# Antibody replacements at the interface with a DUF3368 protein

The target is a DUF3368 domain-containing protein from a Chloroflexota bacterium.

Target sequence: MTVVISNTTPFVGLSITGNFESLKTLFGEIKIPEAVYQEMIVAGATRPGAAEMLHGITNGWIRVEAVHPSNTLITLKVDLDDGEAEAIALALQTKADLVLLDERKARAKAKALGLDITGTVGIILLAHRKGLDVDVASALARLKEQGFRISDQLYQRVLRDANTDQADE

Starting antibody Fv, numbered sequentially along each chain: VH: EVKLDETGGGLVQPGRPMKLSCVASGFFPTSNAKNWVRQSPEKGLEWVAQIELDYGVVETYYSDSVKGRFTISRDDSKSSVYLQMNNLRVEDMGIYYCTGTTQQIMYWGQGTSVTVSS VL: DVVMTQTPLSLPVSLGDQASISCRSSQSLDPLITKQLFRWYLQKPGQSPKVLIYKVSDRASGVPDRFSGSGSGTDFTLKISRVEAEDLGVYFCSQSFQNSITFGGGTKLEIK

Predicted structure:
């Protein structure tokens, strides 16, 4: 069984682009640490993605998992917020196959620890390549409007990859 | 099941090129790093190159001994990683392994032999 | 760059003996990275290396409990409590870092 762990931001990003259900389709079950649950459901119930996440939790495809106290977690929290630190700690604890992260420092730390990662943009591209009904250009534009930081190089690279796949058909 | 199968080795004259292939299955495709590692009696195990996919962008890294001569690449539609070796030298001779990590276990292929005759 | 030094280079033993192999890194790395990415391998004749121990001390699937790994900082040890014929071969340590891997020079475990 594939173990996928997620931070908050990918849920928000997939919600504001109208692609939240792609998370279930692509990954089946996703685990979240308690800090992500607290941030989205308890503290942020009106945020984009909160209602969809609660529905996923209720239906059992999003699971809240405890993160064991450890020196690892304490060390991660020096540089990372609670959701990011707990997502990485949970990924190490569960030997995760994939961690969903968007923030630069969190992504760099996860990679340095040997974890496989992707983020909101990578999920959108994967959904498109798997044949899901995703307009990559529209989704990226919406993310930028909502304050997601997407470098121009990454933006153009992702658009080129999506167009190349279309051209091969 | 995770599998790595290398091909493309053989005999080559110094200064000539050779291309190695690795079919990698059972790895999650979006952020996996893959490596080439070579083994010789003189130098033992020596990391050669890494390729990773990060956020739709391919990143590559090389040891100093091969930088400028070798190119690592990937074709995800074929689940394949390649090593283009140009201007081969006698010191490049050895068994070349494709490697990747999942669930913190490093997997190795069976290796492909590269002989550079002077 | 980091250099991994294994000792001894050759370790002759009698079957049933204890064996101990040392691996030392040239510099101390972040303890979390070291814990996650330090490995021991066994390469039997004619085969590719296979992981034996990962995360410094965790045995890979199918590895008997006579194998144990320990260490921290720059000093790491692999121990075999009672050597069997199937344990003979070359042992390597490795430390992975973000974009590269460094291997030890190997220790040949062989019969006296």
């Amino acid at each position: 069984m594939t173990v996928v762990i997620s931070n908050t931001t990918p849920f928000v990003g997939l919600s504001i682009t109208g692609n939240f259900e792609s998370l279930k389709t692509l990954f089946g079950e996703i685990k979240i640490p308690e800090a992500v649950y607290q941030e989205m459901i308890v503290a942020g119930a009106t945020r984009p993605g909160a209602a969809e996440m609660l529905h996923g939790i209720t239906n059992g495809w999003i699971r809240v998992e405890a993160v064991h106290p450890s020196n690892t977690l304490i060390t991660l929290k020096v540089d990372l917020d609670d959701g990011e630190a707990e997502a990485i700690a949970l990924a190490l604890q569960t030997k995760a196959d994939l961690v969903l992260l968007d923030e630069r420092k969190a992504r760099a730390k996860a990679k340095a620890l040997g974890l496989d990662i992707t983020g909101t943009v990578g999920i959108i591209l994967l959904a498109h390549r798997k044949g899901l009904d995703v307009d990559v250009a529209s989704a990226l534009a919406r993310l930028k409007e909502q304050g997601f930081r997407i470098s121009d190089q990454l933006y153009q690279r992702v658009l080129r990859d999506a167009n190349t796949d279309q051209a091969d058909e | 099941e995770v599998k790595l199968d290398e091909t493309g080795g053989g005999l080559v004259q110094p200064g000539r090129p050779m291309k190695l292939s690795c079919v990698a299955s059972g790895f999650f495709p979006t952020s996996n790093a893959k490596n080439w590692v070579r083994q010789s009696p003189e130098k033992g195990l020596e990391w050669v190159a890494q390729i990773e996919l990060d956020y739709g962008v391919v990143e590559t890294y090389y040891s100093d001994s091969v930088k400028g001569r070798f190119t690592i690449s990937r074709d995800d539609s074929k689940s394949s990683v390649y090593l283009q070796m140009n201007n081969l030298r006698v010191e490049d001779m050895g068994i070349y392994y494709c490697t990747g990590t999942t669930q913190q276990i490093m997997y190795w292929g069976q290796g492909t032999s590269v002989t550079v005759s002077s | 760059d980091v250099v991994m030094t294994q000792t001894p280079l050759s370790l002759p033993v009698s079957l049933g003996d204890q064996a101990s192999i040392s691996c030392r890194s040239s510099q101390s790395l972040d303890p979390l990275i070291t814990k996650q990415l330090f490995r021991w391998y066994l390469q039997k004749p004619g085969q590719s290396p296979k992981v034996l121990i990962y995360k410094v001390s965790d045995r890979a699937s199918g590895v008997p409990d006579r194998f144990s790994g320990s260490g921290s900082g720059t000093d790491f040890t692999l121990k075999i409590s009672r050597v069997e014929a199937e344990d003979l071969g070359v042992y390597f340590c490795s430390q992975s870092f973000q974009n590269s891997i460094t291997f030890g020079g190997g220790t040949k475990l062989e019969i006296k």

The structures and binding effects described here, however plausible, are computed rather than measured.

## CDR-H1 and CDR-L1

The first variant carries heavy-chain Ser31Arg, replacing a CDR-H1 serine that hydrogen-bonds to the backbone of target Ile117. It is expected to make little difference, and the starting design remains the incumbent, the best design so far. The arginine only grazes target Asp116. Heavy-chain Gln103 gains contact with target Lys95, while heavy-chain Glu52 loses its salt bridge to target Lys111, so gains and losses may cancel.

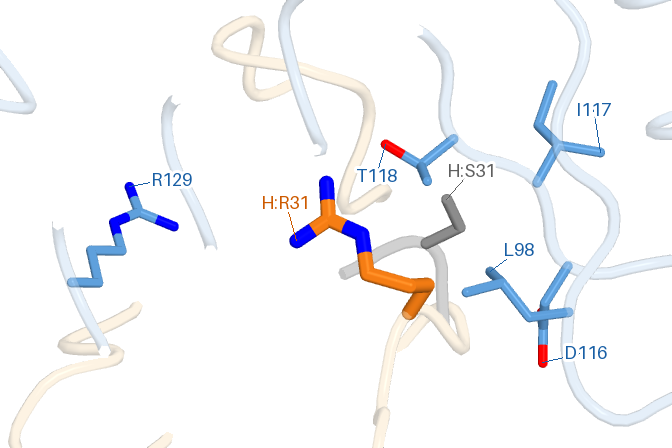
Heavy-chain Ser31Arg near target Asp116 and Ile117, with the old side chain gray, the new one orange and target residues blue. Here and below, any dashes link polar atoms that lie close in one sampled model; the text goes by what most predictions agree on, which may be fewer bonds.

Heavy-chain Ser31Pro replaces the same serine and comes with light-chain Leu37Phe in CDR-L1, whose original leucine rests against target Leu113. The pair is expected to hurt binding severely. No reliable bound arrangement emerges, and this variant alone cannot separate the effect of a rigid proline from that of a bulky ring.

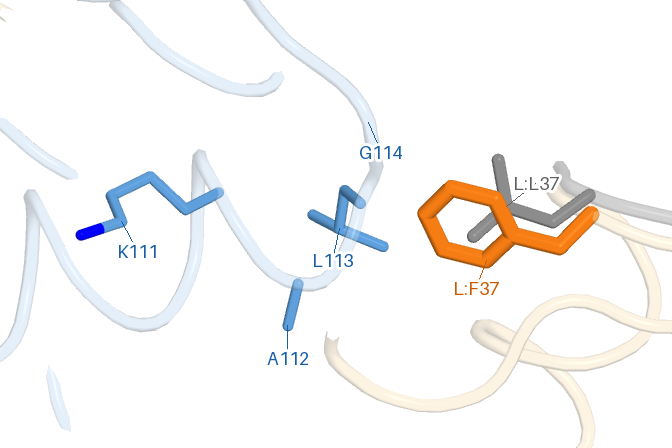
Light-chain Leu37Phe near target Ala112 and Leu113, with the variant overlaid on the earlier design's pose.

Light-chain Leu32Ile alters a CDR-L1 leucine nestled among target Thr72, Leu76 and Leu113. The replacement is expected to hurt. The antibody's placement becomes uncertain, leaving no new contacts to interpret. Isoleucine matches leucine in size but branches closer to the backbone, which suggests that this patch is sensitive to shape.

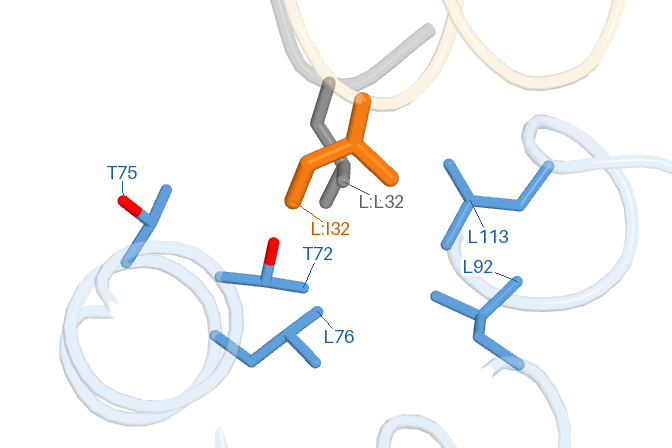
Light-chain Leu32Ile beside target Thr72, Leu76 and Leu113.

The next variant makes light-chain Leu37Phe alone, again at the contact with target Leu113. It is expected to hurt greatly, and its bound geometry is unresolved. The phenylalanine is therefore enough for a large predicted loss without the proline, perhaps because its ring does not fit the space leucine occupies.

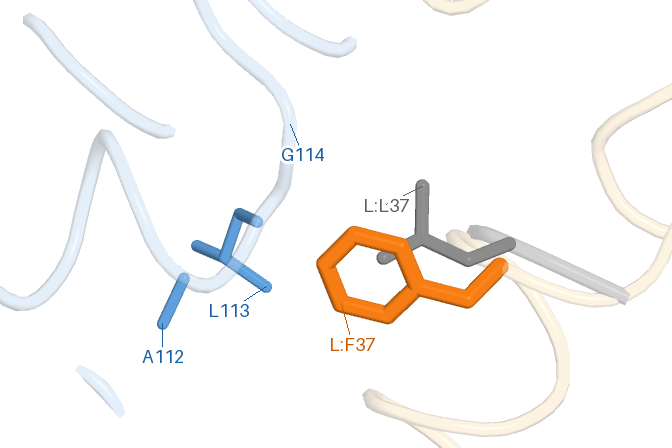
Light-chain Leu37Phe with target Ala112, Leu113 and Gly114.

Light-chain Leu32Val shortens the side chain that meets target Thr72, Leu76 and Leu113. Binding is expected to suffer badly, and the complex cannot be modelled with confidence. Valine shares isoleucine's early branch and has less reach, so it may both fit awkwardly and leave part of the nonpolar patch uncovered.

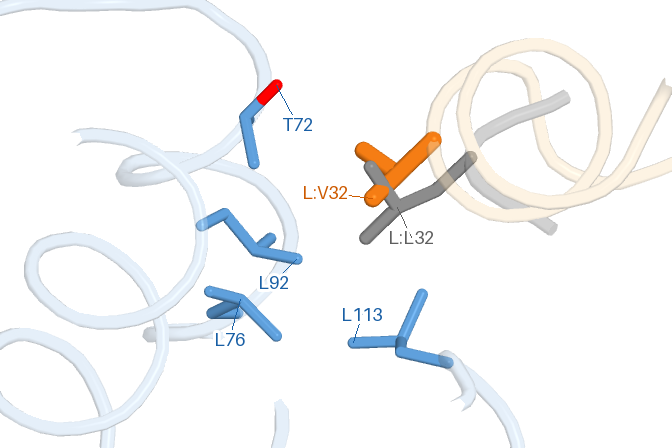
Light-chain Leu32Val facing target Thr72, Leu76, Leu92 and Leu113.

Light-chain Leu32Phe enlarges the same leucine, while heavy-chain Phe28Ile removes a CDR-H1 ring that lies against target Thr2, Phe27 and Leu98. Together they are expected to hurt severely. There is no dependable model of the contacts. Crowding on the light-chain side and lost packing on the heavy-chain side are both possible causes.

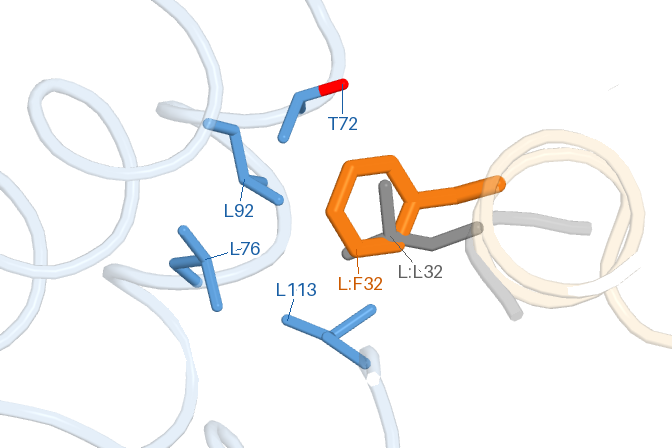
Light-chain Leu32Phe near target Thr72, Leu76, Leu92 and Leu113.

Heavy-chain Phe28Leu replaces that ring with another aliphatic side chain, and light-chain Asp30Glu lengthens an acid that forms a salt bridge with target Lys109. This combination is also expected to hurt greatly, so the starting design is still the incumbent. How the variant would sit on the target is unclear. Since hydrophobic character and charge are preserved, exact geometry probably matters at one or both sites.

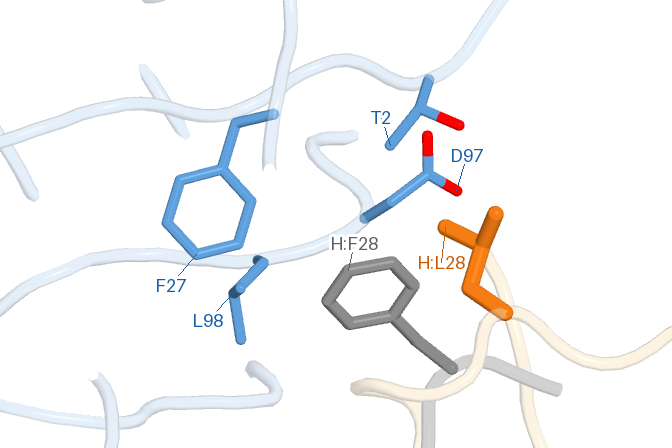
Heavy-chain Phe28Leu near target Thr2, Phe27 and Leu98, with the variant overlaid on the earlier design's pose.

## CDR-H2 and the target's C-terminal helix

Heavy-chain Val57Ile adds a carbon to a CDR-H2 side chain that touches target Arg157. It is expected to help, and the variant becomes the incumbent. The isoleucine keeps that contact and also reaches target Val158 and Asp161. Nearby, the backbones of heavy-chain Gly56 and Val58 gain hydrogen bonds to target Arg129 and Arg157, respectively, and heavy-chain Glu59 forms a salt bridge with target Arg157. The extra bulk may seat the whole loop more snugly against the helix.

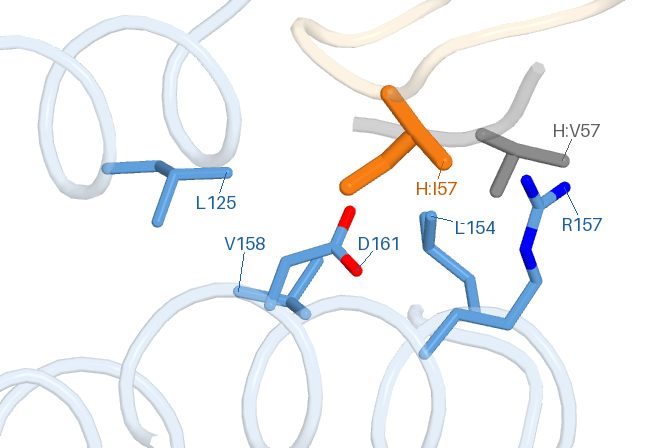
Heavy-chain Val57Ile alongside target Arg157, Val158 and Asp161.

## The target segment from Lys111 to Gly122

Building on this incumbent, heavy-chain Ala33Arg replaces a CDR-H1 alanine that scarcely reaches target Asp116, and light-chain Ile33Val trims a side chain in contact with target Ala112. The pair is expected to help greatly, and both replacements are carried forward. The arginine hydrogen-bonds to the backbone of target Lys111, Gly114 and Leu115, and heavy-chain Asn32 gains a hydrogen bond to the backbone of target Ile117. The valine keeps the contact with target Ala112. Arginine's long reach and hydrogen-bond donors suit the carbonyls typically exposed where a helix ends. That is a plausible source of the gain, although neither replacement is tested alone.

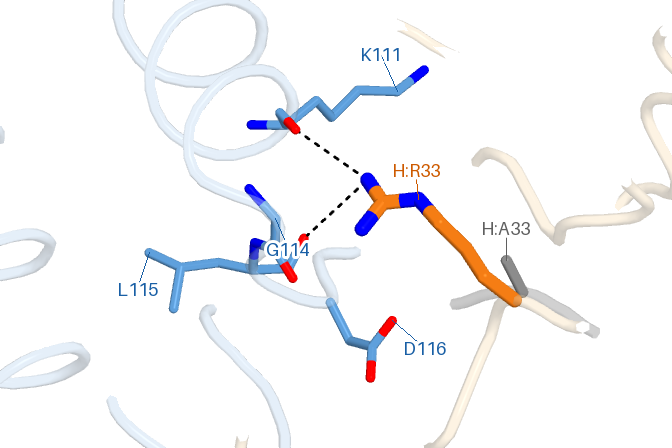
Heavy-chain Ala33Arg with target Lys111, Gly114, Leu115 and Asp116.

The next variant combines heavy-chain Tyr55Gln in CDR-H2 with heavy-chain Thr102Lys in CDR-H3. The tyrosine hydrogen-bonds to target Arg107 and lies against it and target Gly119, Val121, Gly122 and Leu154, whereas the threonine has no consistent contact. These replacements are expected to help, and the variant takes over as the incumbent. The glutamine hydrogen-bonds to the backbone of target Gly119, Val121 and Gly122, while the lysine only brushes target Asp97. A polar tip may suit the start of this target helix, where backbone amide groups lack helical partners. Among other shifts, heavy-chain Arg33 gains a salt bridge to target Asp116, heavy-chain Phe28 regains contact with target Phe27 and Leu98, and heavy-chain Glu52 loses its salt bridge to target Lys111. The benefit cannot be assigned to either replacement separately.

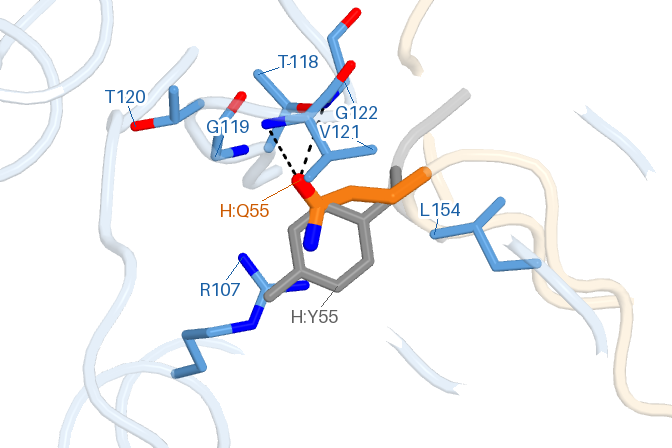
Heavy-chain Tyr55Gln near target Arg107, Gly119, Val121 and Gly122.

## Across the heavy-chain loops

Heavy-chain Pro29Glu and Asn32Phe both fall in CDR-H1. The proline touches target Leu126, and the asparagine residue hydrogen-bonds with target Asp116 and the backbone of target Ile117. The variant is expected to hurt binding and is set aside. The glutamate keeps the leucine contact and adds a salt bridge to target Lys130, but the phenylalanine makes only faint contact with target Asp116. Heavy-chain Arg33 also loses its bonds to target Leu115 and Asp116. Disruption of this polar network probably outweighs the gains, which include restored bonds from heavy-chain Ser31 and Glu52 to target Ile117 and Lys111, respectively.

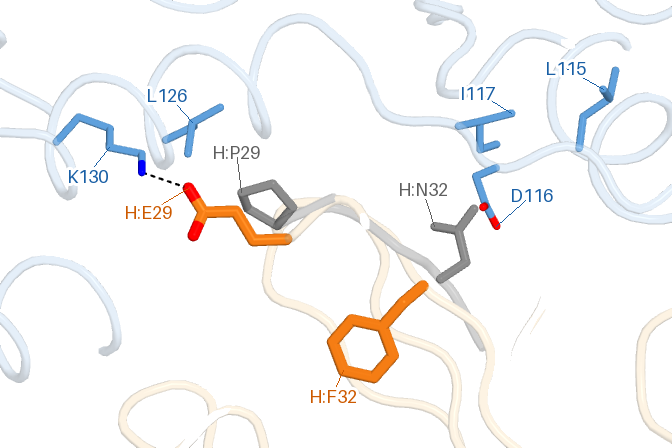
Heavy-chain Asn32Phe and Pro29Glu with target Asp116, Ile117, Leu126 and Lys130.

Heavy-chain Thr30Phe replaces a threonine that lightly touches target Leu98, Ile117, Thr118 and Leu126. It comes with heavy-chain Gln55Glu, which puts a charge on the side chain bonded to the target helix start. No clear change in binding is expected, and the incumbent stays. The ring contacts target Phe27, Leu98, Thr118, Gly122 and Leu126. The glutamate keeps the backbone hydrogen bonds and forms a salt bridge with target Arg107, but it also sits close to target Asp102. Repulsion between the acids, or the cost of burying a charge, may offset the added contacts.

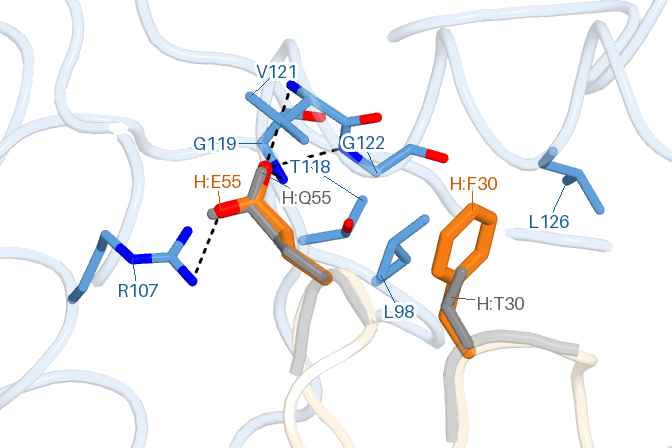
Heavy-chain Gln55Glu and Thr30Phe near target Leu98, Arg107, Gly122 and Leu126.

Heavy-chain Asp54Trp replaces an acid that forms salt bridges with target Arg107 and Lys111, while heavy-chain Gln55Tyr returns the backbone-bonding glutamine to tyrosine. Relative to the incumbent, this is expected to hurt severely. The tryptophan lies against target Lys111 and Ile117, and the tyrosine again hydrogen-bonds to target Arg107. The aspartate's salt bridges and the glutamine's backbone bonds are gone. Aromatic packing seems a poor substitute for them, even though heavy-chain Glu52 recovers its salt bridge to target Lys111.

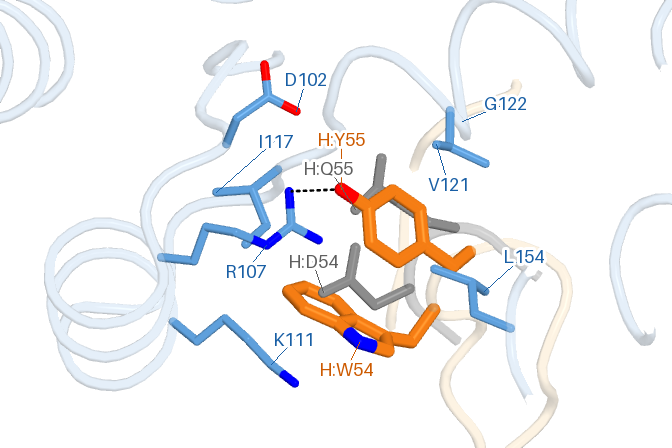
Heavy-chain Gln55Tyr and Asp54Trp with target Arg107, Lys111, Ile117 and Val121.

Heavy-chain Gln55Glu appears again at the target helix start, now with heavy-chain Gln103Lys, which replaces a CDR-H3 glutamine that touches target Lys95 and hydrogen-bonds to target Asp97. The pair is expected to leave binding about the same, so the incumbent is retained. The lysine forms a salt bridge with target Asp97 and a hydrogen bond to the backbone of target Met1. The glutamate again keeps the backbone bonds and lies near both target Arg107 and Asp102. The new charge pairs may be worth little more than the neutral contacts they replace.

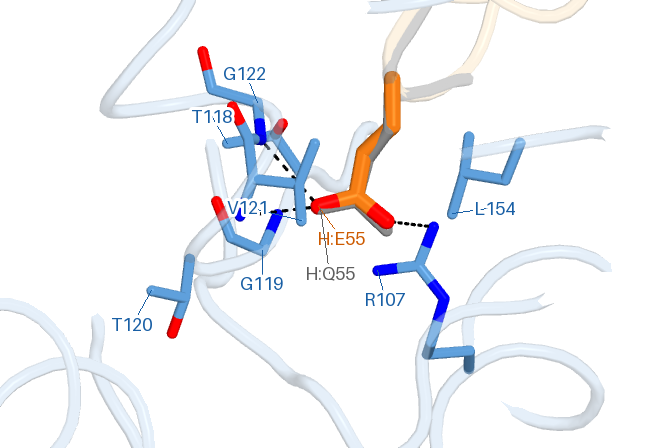
Heavy-chain Gln55Glu beside target Arg107, Gly119, Val121 and Gly122.

## The interface as a whole

The best design carries heavy-chain Ala33Arg, Tyr55Gln, Val57Ile and Thr102Lys, together with light-chain Ile33Val. It is predicted to bind far better than the starting antibody, and its interface is modelled with confidence.

Final Fv sequence: VH: EVKLDETGGGLVQPGRPMKLSCVASGFFPTSNRKNWVRQSPEKGLEWVAQIELDQGIVETYYSDSVKGRFTISRDDSKSSVYLQMNNLRVEDMGIYYCTGTKQQIMYWGQGTSVTVSS VL: DVVMTQTPLSLPVSLGDQASISCRSSQSLDPLVTKQLFRWYLQKPGQSPKVLIYKVSDRASGVPDRFSGSGSGTDFTLKISRVEAEDLGVYFCSQSFQNSITFGGGTKLEIK

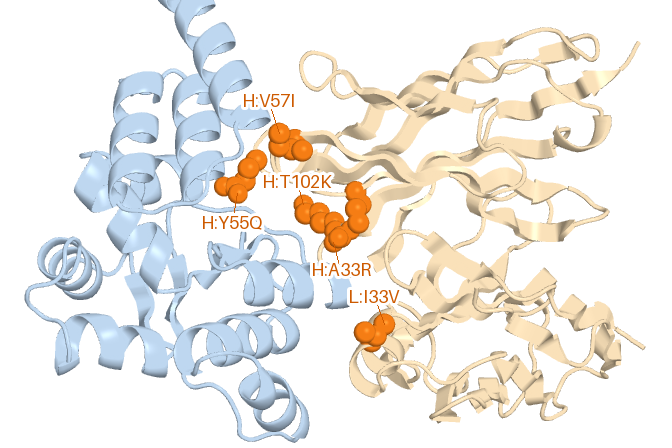
The whole final complex, with the target pale blue, the antibody pale orange and side chains that differ from the start as orange spheres.

The predictions favor a heavy chain that meets the target's exposed backbone with polar side chains. Heavy-chain Asn32 and Arg33 engage the target loop from Leu115 to Ile117, heavy-chain Gln55 bonds to the helix start at target Gly119 to Gly122, and heavy-chain Asp54 supplies an acid for target Arg107 and Lys111. Isoleucine is preferred to valine at heavy-chain position 57, where in the final model it rests on target Gln153 and Leu154.

Around this polar center, the predictions favor closely matched hydrophobic shapes: light-chain Leu32 and Leu37 at the patch around target Leu113, and probably heavy-chain Phe28 against target Phe27 and Leu98. Light-chain Asp30 pairs with target Lys109, although, like that phenylalanine, it is only ever replaced in combination.

The clearest things to avoid are isoleucine or valine at light-chain position 32 and phenylalanine at light-chain position 37. Paired replacements also argue against aromatic rings at heavy-chain positions 32, 54 and 55. Variants with glutamate at heavy-chain position 55, together with a ring at position 30 or a lysine at position 103 of that chain, are tolerated but bring no predicted gain.